Biochemist: Our starting design is an antibody Fv against a DUF1330 domain-containing protein from Pseudomonadota.

Target: MTAYLIVYRETPVTDPEAIAEYSRRNQENAPASQAQFSVVPRVVYGKAEGLEGPTPDGVVMLEFPTVEAARGWYESEAYQQAIPFRLKAAKWRVVLVEGLG

Starting design: VH: EVQLEQSGAELMKPGASVKISCKATGYDITKDFMEWIKQRPGHSLEWIGEILAKNGLKYYNEKVKGKVTFTADASSNTAYMQLSSLTSEDSAVYYCARNWSGYDYWGQGTTLTVSS VL: DIELTQSPATLSVTPGDSVSLSCRASQSVHKGFHWYQQKSHESPRLLIKYITTLESGIPSRFSGSGSGTDFTLSINSVETEDFGVYFCQQGFYPPYTFGGGTKLDIK

The two are predicted to dock like this:
């Protein structure tokens, strides 16, 4: 079953150098992440409209071939090292959700 | 070989300031976080904060806000922690540590004694 | 701040015994969880990173397990050089925090 990681940035970025470092680390790791986990970005901060409730500051959606691949990517050493930079930069909600196939 | 060499023990009076150094060999300190950790005798380890000198990122534990200042000098490959307004509660061993994947290299520790 | 509670505070064993040390987090720290060893008059030493990954140069008798909020360090057949204090640490949510330590003593 395909799986999705949906990342909501709930607030504006308050630490732009932290988010830049997070992005830099993810870019450095991208080839290995693609090879190991088959991650496919589907939304990367596209224009968003809050139809009910507050509009998040940004949304990222990543597709994976399986829940195991999505969890493996999130829990990978490389990504776990990057997360604290993201947490310093804004408030977030991150959801792993199973797709239909 | 990665090594972190800290400055020597300090005996200080209350109200003074002290600057502890951490010199790295075997890697470029500007590319990884340098962590600073406090350990009072018979107590656990306490995270003080960290610096990433490459882009000037500094993060402090709220508990030490206003007491601690981090700096780094890329040309000497040395990180510094300054403690101000010293009290007896600041008496401890202070460590620097590299944060690559966990805290994989630690300095030998600097003992600070603050006594009247 | 995430509180890490280690138990037991002290564990007395004979070399050759197998032991488990517990650390509980006040909320999930995902994989950002590590174990350190500190021998008397020495700096801490990284043993296990990201719950289960053995640091280079650490003997295979050490292992880590757990998930979420409950974590275990296991030492299979304790050797005399293993005595000292063991600290757990979370590196997921700033401020980063350490457990209170478990002292492993010779019986």
């Amino acid at each position: 079953m395909t799986a999705y990681l949906i990342v909501y940035r709930e607030t504006p970025v308050t630490d732009p150098e932290a988010i830049a470092e997070y992005s830099r680390r993810n870019q450095e790791n991208a080839p290995a992440s693609q090879a190991q986990f088959s991650v496919v970005p589907r939304v990367v901060y596209g224009k968003a409209e809050g139809l009910e409730g507050p509009t998040p500051d940004g949304v990222v959606m990543l597709e994976f071939p399986t829940v195991e691949a999505a969890r493996g990517w999130y829990e990978s050493e490389a990504y776990q090292q990057a997360i604290p930079f993201r947490l310093k930069a804004a408030k977030w909600r991150v959801v792993l959700v199973e797709g239909l196939g | 070989e990665v090594q972190l060499e800290q400055s020597g023990a300090e005996l200080m009076k209350p109200g003074a300031s002290v600057k502890i150094s951490c010199k790295a060999t075997g890697y470029d300190i500007t590319k990884d976080f340098m962590e600073w950790i406090k350990q009072r005798p018979g107590h656990s380890l306490e995270w003080i904060g960290e610096i990433l000198a490459k882009n000037g990122l500094k993060y402090y534990n709220e508990k030490v806000k206003g007491k601690v200042t981090f700096t780094a000098d890329a040309s000497s490959n040395t990180a510094y922690m300054q403690l101000s307004s010293l009290t007896s509660e600041d008496s401890a061993v202070y460590y620097c540590a590299r944060n690559w994947s966990g805290y994989d290299y630690w300095g030998q520790g600097t003992t600070l004694t603050v006594s009247s | 701040d995430i509180e890490l509670t280690q138990s037991p505070a002290t564990l007395s064993v004979t070399p050759g015994d197998s032991v488990s040390l517990s650390c509980r987090a006040s909320q999930s720290v995902h994989k950002g969880f590590h174990w350190y060893q500190q021998k008397s008059h020495e700096s801490p030493r990284l043993l296990i990173k990201y719950i289960t990954t053995l640091e280079s140069g650490i003997p295979s008798r050490f292992s880590g397990s757990g998930s979420g909020t409950d974590f275990t360090l296991s030492i299979n057949s304790v050797e005399t050089e293993d005595f000292g204090v063991y600290f757990c640490q979370q590196g997921f949510y700033p401020p980063y925090t350490f457990g209170g330590g478990t002292k492993l003593d010779i019986k």

Numbering runs sequentially along each chain. How does the antibody sit?

Structural biologist: Every structure here is modeled, and every outcome is predicted from an interface score rather than measured. The antibody mainly covers helices. Heavy-chain Phe33, Leu52 and Leu57 gather around target Phe85, while heavy-chain Glu50 and Lys54 form salt bridges with target Lys88 and Glu21, respectively. The light-chain loops lie along the target from Tyr74 to Lys88.

Biochemist: Each mutant builds on the best design so far. What does light-chain P94F do?

Structural biologist: It is predicted to bind more tightly and is carried forward. In CDR-L3, the proline contacts only target Lys88, whereas phenylalanine also reaches Pro84 and Phe85. Covering that nonpolar patch plausibly outweighs the loss of the salt bridges from heavy-chain Glu50 and Lys54, though heavy-chain Asp32 also gains one with target Arg25.

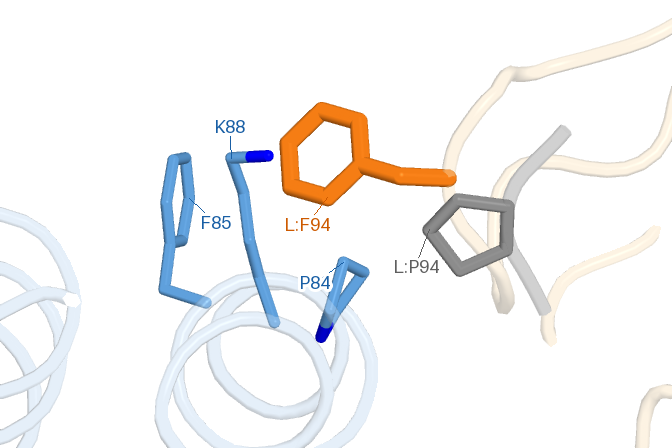
Light-chain P94F, with the old side chain gray, the new one orange, and target Pro84, Phe85 and Lys88 blue. The close-ups each come from a single predicted structure, whose polar contacts are dashed; a bond that most other predictions lack is treated as absent in the text.

Biochemist: What about heavy-chain K54R with light-chain F92R?

Structural biologist: The pair is superior by the score, so both stay. Heavy-chain Arg54 forms a salt bridge with target Glu21, despite nearby Arg24, where the lysine has no lasting contact. Light-chain Arg92 gives up packing against target Gln80, keeps Ile83 and Leu87, and hydrogen-bonds to Tyr74. Arginine offers both a hydrocarbon stem and a polar tip, but neither substitution can be credited alone.

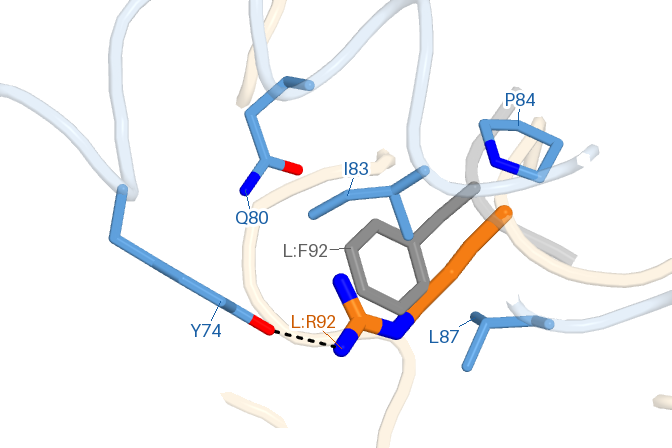
Light-chain F92R with target Tyr74, Gln80, Ile83 and Leu87.

Biochemist: And light-chain Y50N, in CDR-L2?

Structural biologist: This mutant is expected to be a weaker binder, so tyrosine stays. The ring rests against target Glu77 and Gln80, while asparagine only grazes Glu77. It is probably too small to cover that surface.

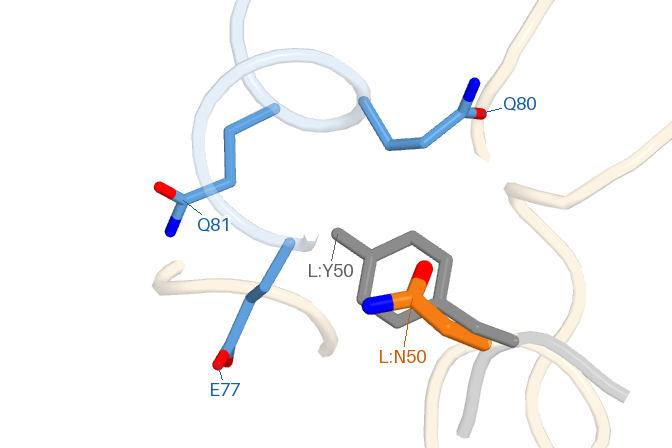
Light-chain Y50N with target Glu77, Gln80 and Gln81.

Biochemist: Suppose heavy-chain D32H and S101E come with light-chain H30K and R92F?

Structural biologist: That is far inferior by the score and is dropped. Beforehand, heavy-chain Asp32 pairs with target Arg25, heavy-chain Ser101 hydrogen-bonds to target Glu77, and light-chain His30 and Arg92 meet target Tyr74. The mutant cannot be placed reliably, so its contacts are unknown. Losing a salt bridge and putting an acid near Glu77 are possible causes.

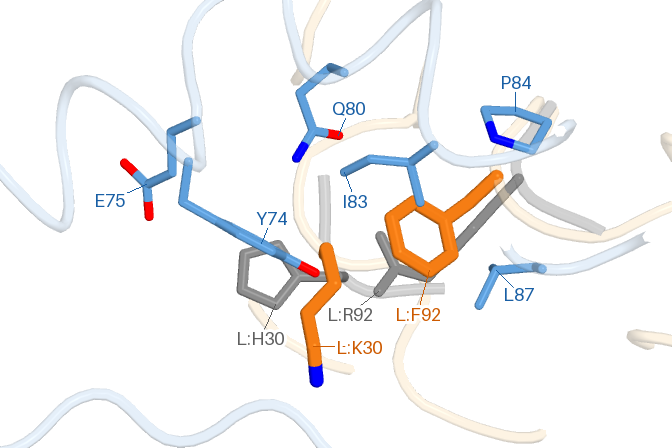
Light-chain R92F and H30K with target Tyr74, Glu75, Ile83 and Leu87.

Biochemist: How does light-chain Y96W fare?

Structural biologist: It scores about the same and is not kept. Either ring in this CDR-L3 position lies against target Pro84, so the larger one apparently adds little.

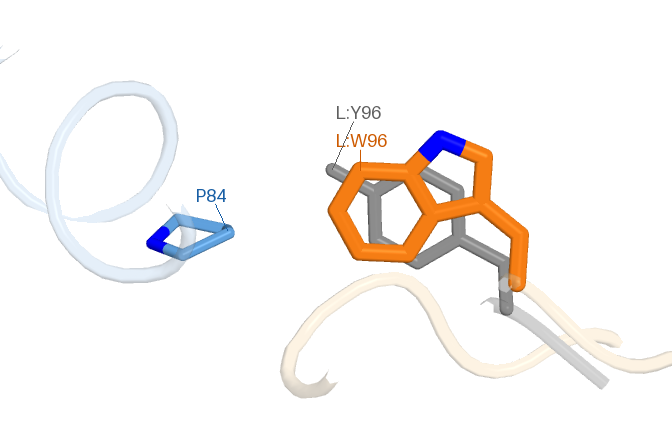
Light-chain Y96W with target Pro84.

Biochemist: What happens with heavy-chain S101Y, in CDR-H3?

Structural biologist: It is expected to be a stronger binder and becomes the best design so far. Serine hydrogen-bonds to target Glu77. Tyrosine instead lies across Glu77, Ala78 and Gln81, with a backbone hydrogen bond to Gln81. Spanning a turn of helix seems to be worth more than the small polar contact.

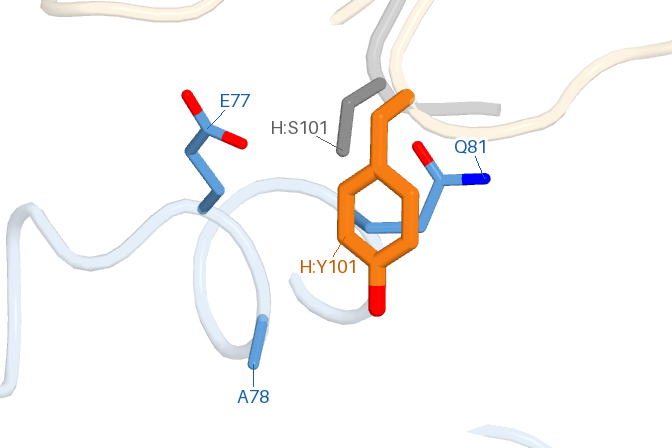
Heavy-chain S101Y with target Glu77, Ala78 and Gln81.

Biochemist: And heavy-chain D32I, R54N and L57F, plus light-chain Y50W?

Structural biologist: Together they are predicted to bind much more weakly, and none is retained. The salt bridges from heavy-chain Asp32 and Arg54 to target Arg25 and Glu21 disappear, and heavy-chain position 57 trades packing on target Glu17 for a glancing touch of Glu21. Light-chain Trp50 still covers target Glu77 and Gln80. The lost charge pairs may contribute, but the effects cannot be separated.

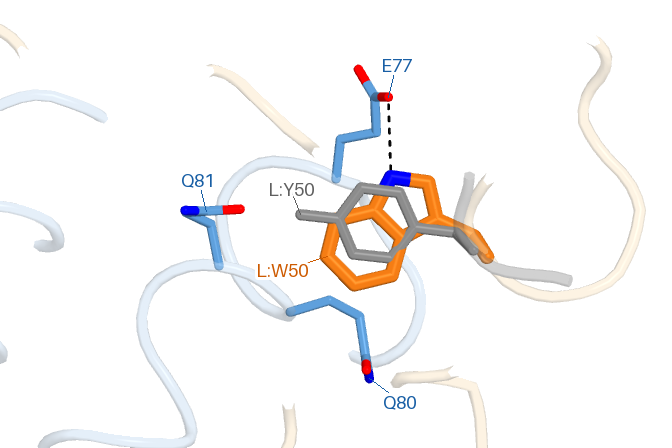
Light-chain Y50W with target Glu77, Gln80 and Gln81.

Biochemist: What does light-chain G91A do?

Structural biologist: Predicted binding is essentially unchanged, and the best design so far stands. Glycine and alanine both merely brush target Pro84, so the added methyl seems to find little to cover.

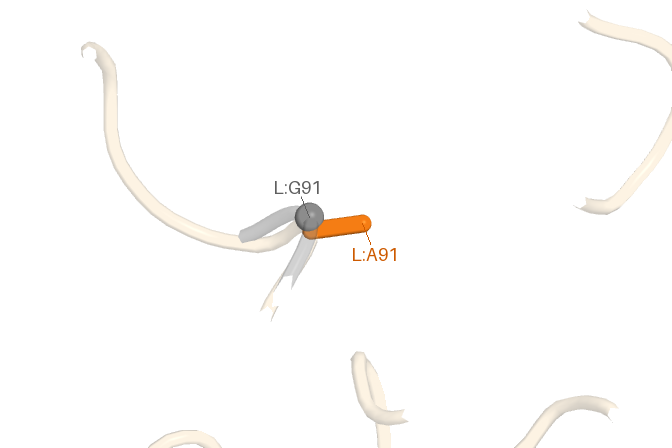
Light-chain G91A, with no target residue near enough to be drawn.

Biochemist: What if light-chain G91A comes with H30V, Y50F and L54R on the same chain?

Structural biologist: That mutant is superior by the score, and all four are carried forward. Light-chain Phe50 keeps tyrosine's packing on target Glu77 and Gln80 but loses its hydrogen bond to Gln81. Light-chain Val30 touches target Tyr74 and Glu75 more lightly than histidine, light-chain Ala91 stays marginal, and light-chain position 54 has no lasting contact either way. Light-chain Thr53 gains packing on target Glu77, but the contacts do not clearly explain the improvement.

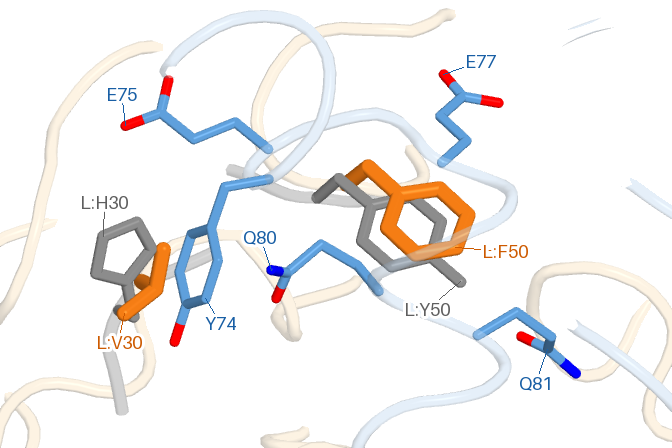
Light-chain Y50F and H30V with target Tyr74, Glu75, Glu77, Gln80 and Gln81.

Biochemist: How about heavy-chain F33L and Y59W with light-chain K31Y and R92M?

Structural biologist: This is expected to be a much weaker binder and is set aside. Light-chain Met92 still meets target Leu87 but lacks arginine's hydrogen bonds to Tyr74 and Gln80. Heavy-chain Trp59 loses tyrosine's bond to the backbone of target Ala18, and heavy-chain Leu33 keeps target Phe85 but not Glu21. Light-chain Tyr31 adds a hydrogen bond to target Glu75. The polar losses may outweigh the gains, though no single cause is isolated.

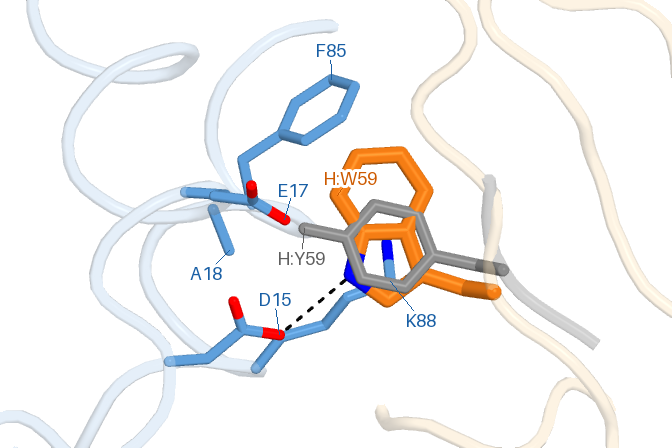
Heavy-chain Y59W with target Asp15, Ala18, Phe85 and Lys88.

Biochemist: And heavy-chain R54L, in CDR-H2?

Structural biologist: It comes out about level by the score, and arginine remains. Leucine loses both the salt bridge to target Glu21 and the packing on Arg24. Perhaps arginine's attraction to Glu21 is offset by repulsion from Arg24, leaving little to lose.

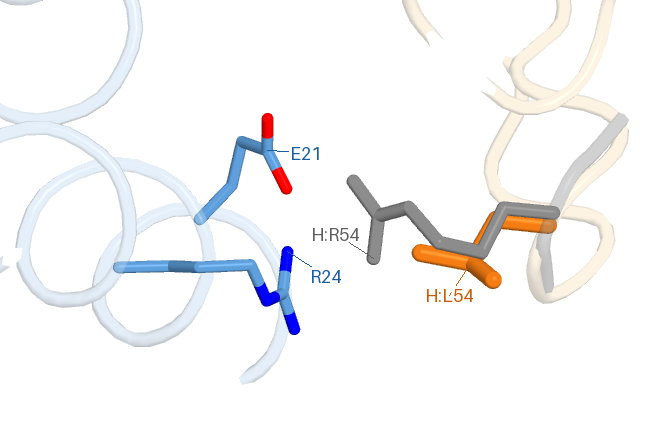
Heavy-chain R54L with target Glu21 and Arg24.

Biochemist: What about light-chain Y96L?

Structural biologist: It is predicted to bind about as tightly and is not adopted. Leucine loses tyrosine's contact with target Pro84. Since tryptophan is also neutral, that contact probably contributes little.

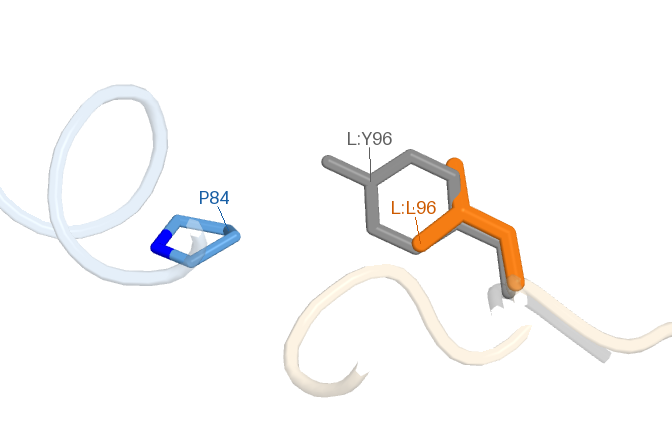
Light-chain Y96L with target Pro84.

Biochemist: How does heavy-chain F33V, in CDR-H1, compare?

Structural biologist: The score is similar, so phenylalanine stays. Its ring lies against target Glu21 and Phe85, while valine only skims Arg25. Heavy-chain Leu52 picks up the vacated contacts, which may compensate.

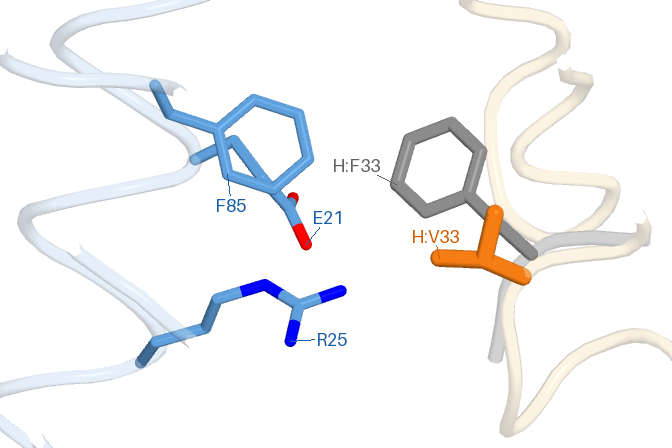
Heavy-chain F33V with target Glu21, Arg25 and Phe85.

Biochemist: What comes of light-chain V29Y and A91D?

Structural biologist: They are predicted to bind far more weakly and are discarded. Light-chain position 29 loses a faint touch of target Gln80, and light-chain position 91 still hardly reaches target Pro84, so direct contacts explain little. A bulky ring or a poorly solvated charge might disturb the loops themselves.

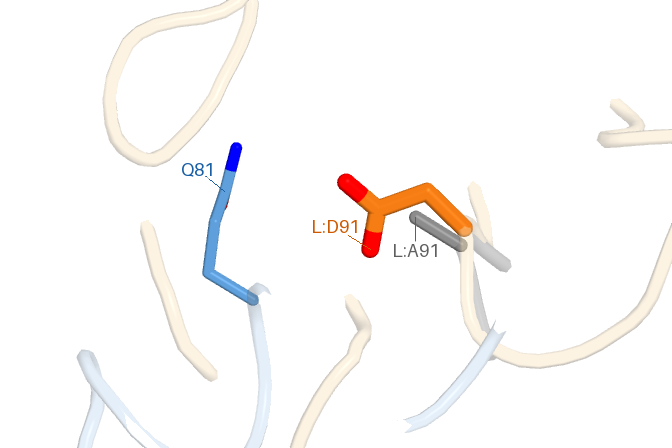
Light-chain A91D with target Gln81.

Biochemist: And heavy-chain Y59L with light-chain T53Y?

Structural biologist: The pair is inferior by the score, so neither is kept. Heavy-chain Leu59 still meets target Phe85 and Lys88 but loses tyrosine's hydrogen bonds to Asp15 and the Ala18 backbone. Light-chain Tyr53 only grazes target Glu77, which threonine both packs against and hydrogen-bonds to. Either loss could matter.

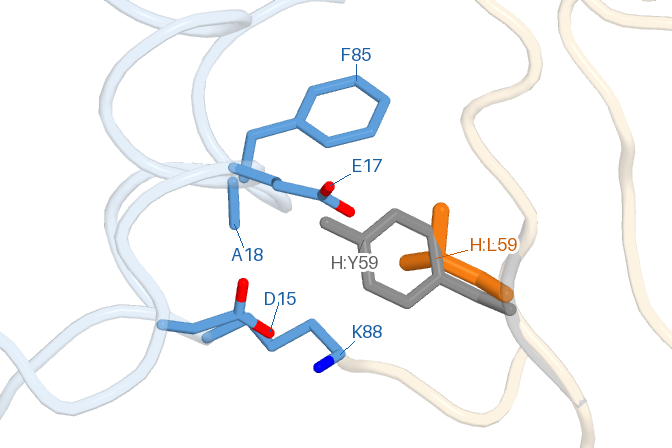
Heavy-chain Y59L with target Asp15, Ala18, Phe85 and Lys88.

Biochemist: What does heavy-chain N99D do?

Structural biologist: It is expected to be a comparable binder, and asparagine is retained. Both side chains hydrogen-bond from CDR-H3 to target Gln81, whose amide can presumably donate to either.

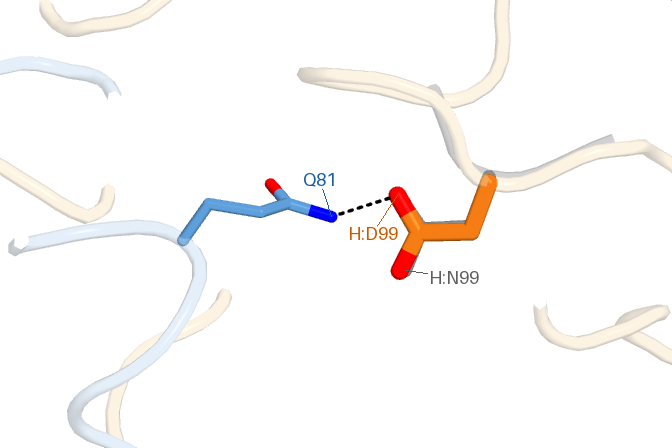
Heavy-chain N99D with target Gln81.

Biochemist: How about heavy-chain Y101F with light-chain F50M?

Structural biologist: That mutant is far inferior by the score and is dropped. Heavy-chain Phe101 still covers target Glu77, Ala78 and Gln81, and light-chain Met50 still meets target Glu77 and Gln80. Nearby, light-chain Thr53 loses its hold on Glu77 while light-chain Lys49 gains a salt bridge to it. The missing hydroxyl or the missing ring may matter, but these contacts do not account for so large a drop.

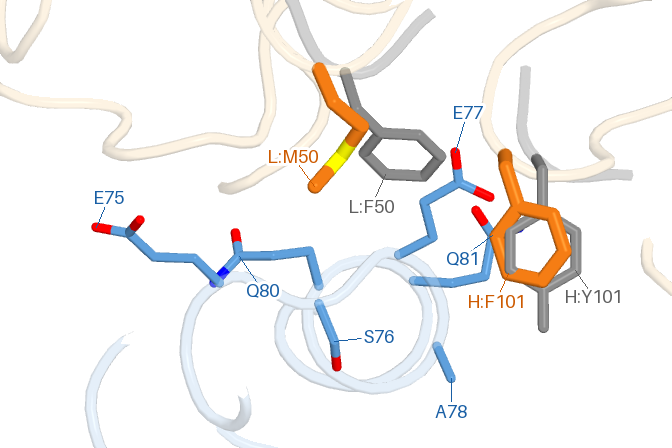
Heavy-chain Y101F and light-chain F50M with target Glu77, Ala78, Gln80 and Gln81.

Biochemist: And heavy-chain F33G?

Structural biologist: Predicted binding is about the same, and the substitution is not taken up. Glycine loses the ring's contacts with target Glu21 and Phe85, but heavy-chain Leu52 again takes them over. As with valine, a neighbor seems to make the ring dispensable.

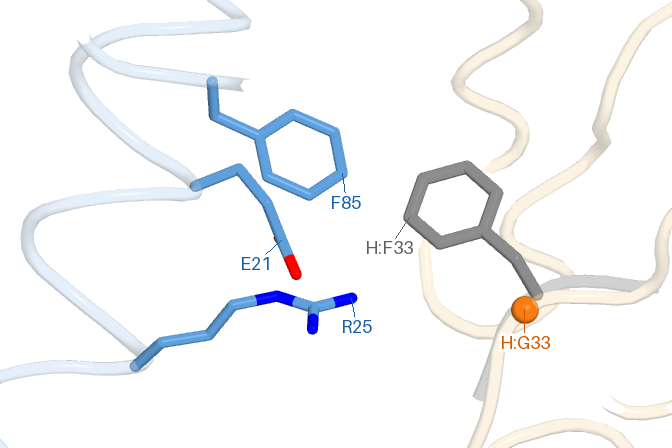
Heavy-chain F33G with target Glu21, Arg25 and Phe85.

Biochemist: Which design is best overall?

Structural biologist: The one with heavy-chain K54R and S101Y and light-chain H30V, Y50F, L54R, G91A, F92R and P94F. It is predicted to bind far more tightly than the start, and its interface is modeled with confidence.

Final design: VH: EVQLEQSGAELMKPGASVKISCKATGYDITKDFMEWIKQRPGHSLEWIGEILARNGLKYYNEKVKGKVTFTADASSNTAYMQLSSLTSEDSAVYYCARNWYGYDYWGQGTTLTVSS VL: DIELTQSPATLSVTPGDSVSLSCRASQSVVKGFHWYQQKSHESPRLLIKFITTRESGIPSRFSGSGSGTDFTLSINSVETEDFGVYFCQQARYFPYTFGGGTKLDIK

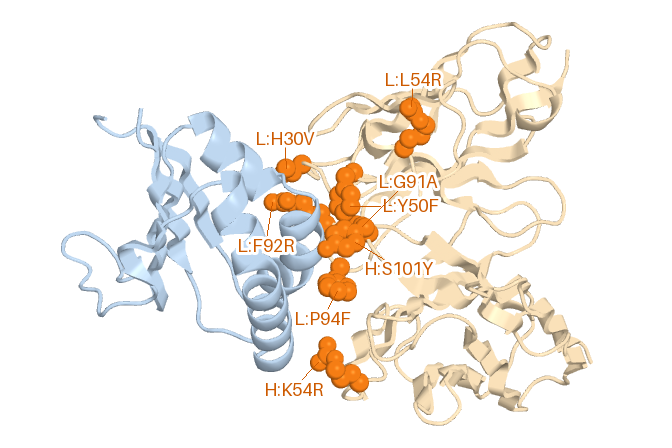
The whole final complex, with the target pale blue, the antibody pale orange and side chains that differ from the start as orange spheres.

Biochemist: So what does this target want from a binder?

Structural biologist: The predictions favor aromatic rings laid against its helical surface. Single substitutions support phenylalanine at light-chain 94, over target Pro84, Phe85 and Lys88, and tyrosine at heavy-chain 101, over target Glu77, Ala78 and Gln81. They also favor a ring over a small amide at light-chain 50, beside target Glu77 and Gln80.

Around those rings, the predictions appear to favor polar partners: light-chain Arg92 for target Tyr74 and Gln80, heavy-chain Tyr59 for target Asp15 and Ala18, light-chain Thr53 for target Glu77, and heavy-chain Asp32 for target Arg25. That evidence is less certain because it comes from combined substitutions.

Heavy-chain positions 33 and 54 and light-chain position 96 each tolerate losing their contacts, so a visible contact need not be an important one. The predictions argue against shrinking light-chain 50 to asparagine, replacing its ring with methionine while removing the hydroxyl of heavy-chain Tyr101, or stripping several polar partners at once. They also disfavor combining bulk at light-chain 29 with negative charge at light-chain 91, even though those positions scarcely reach the target.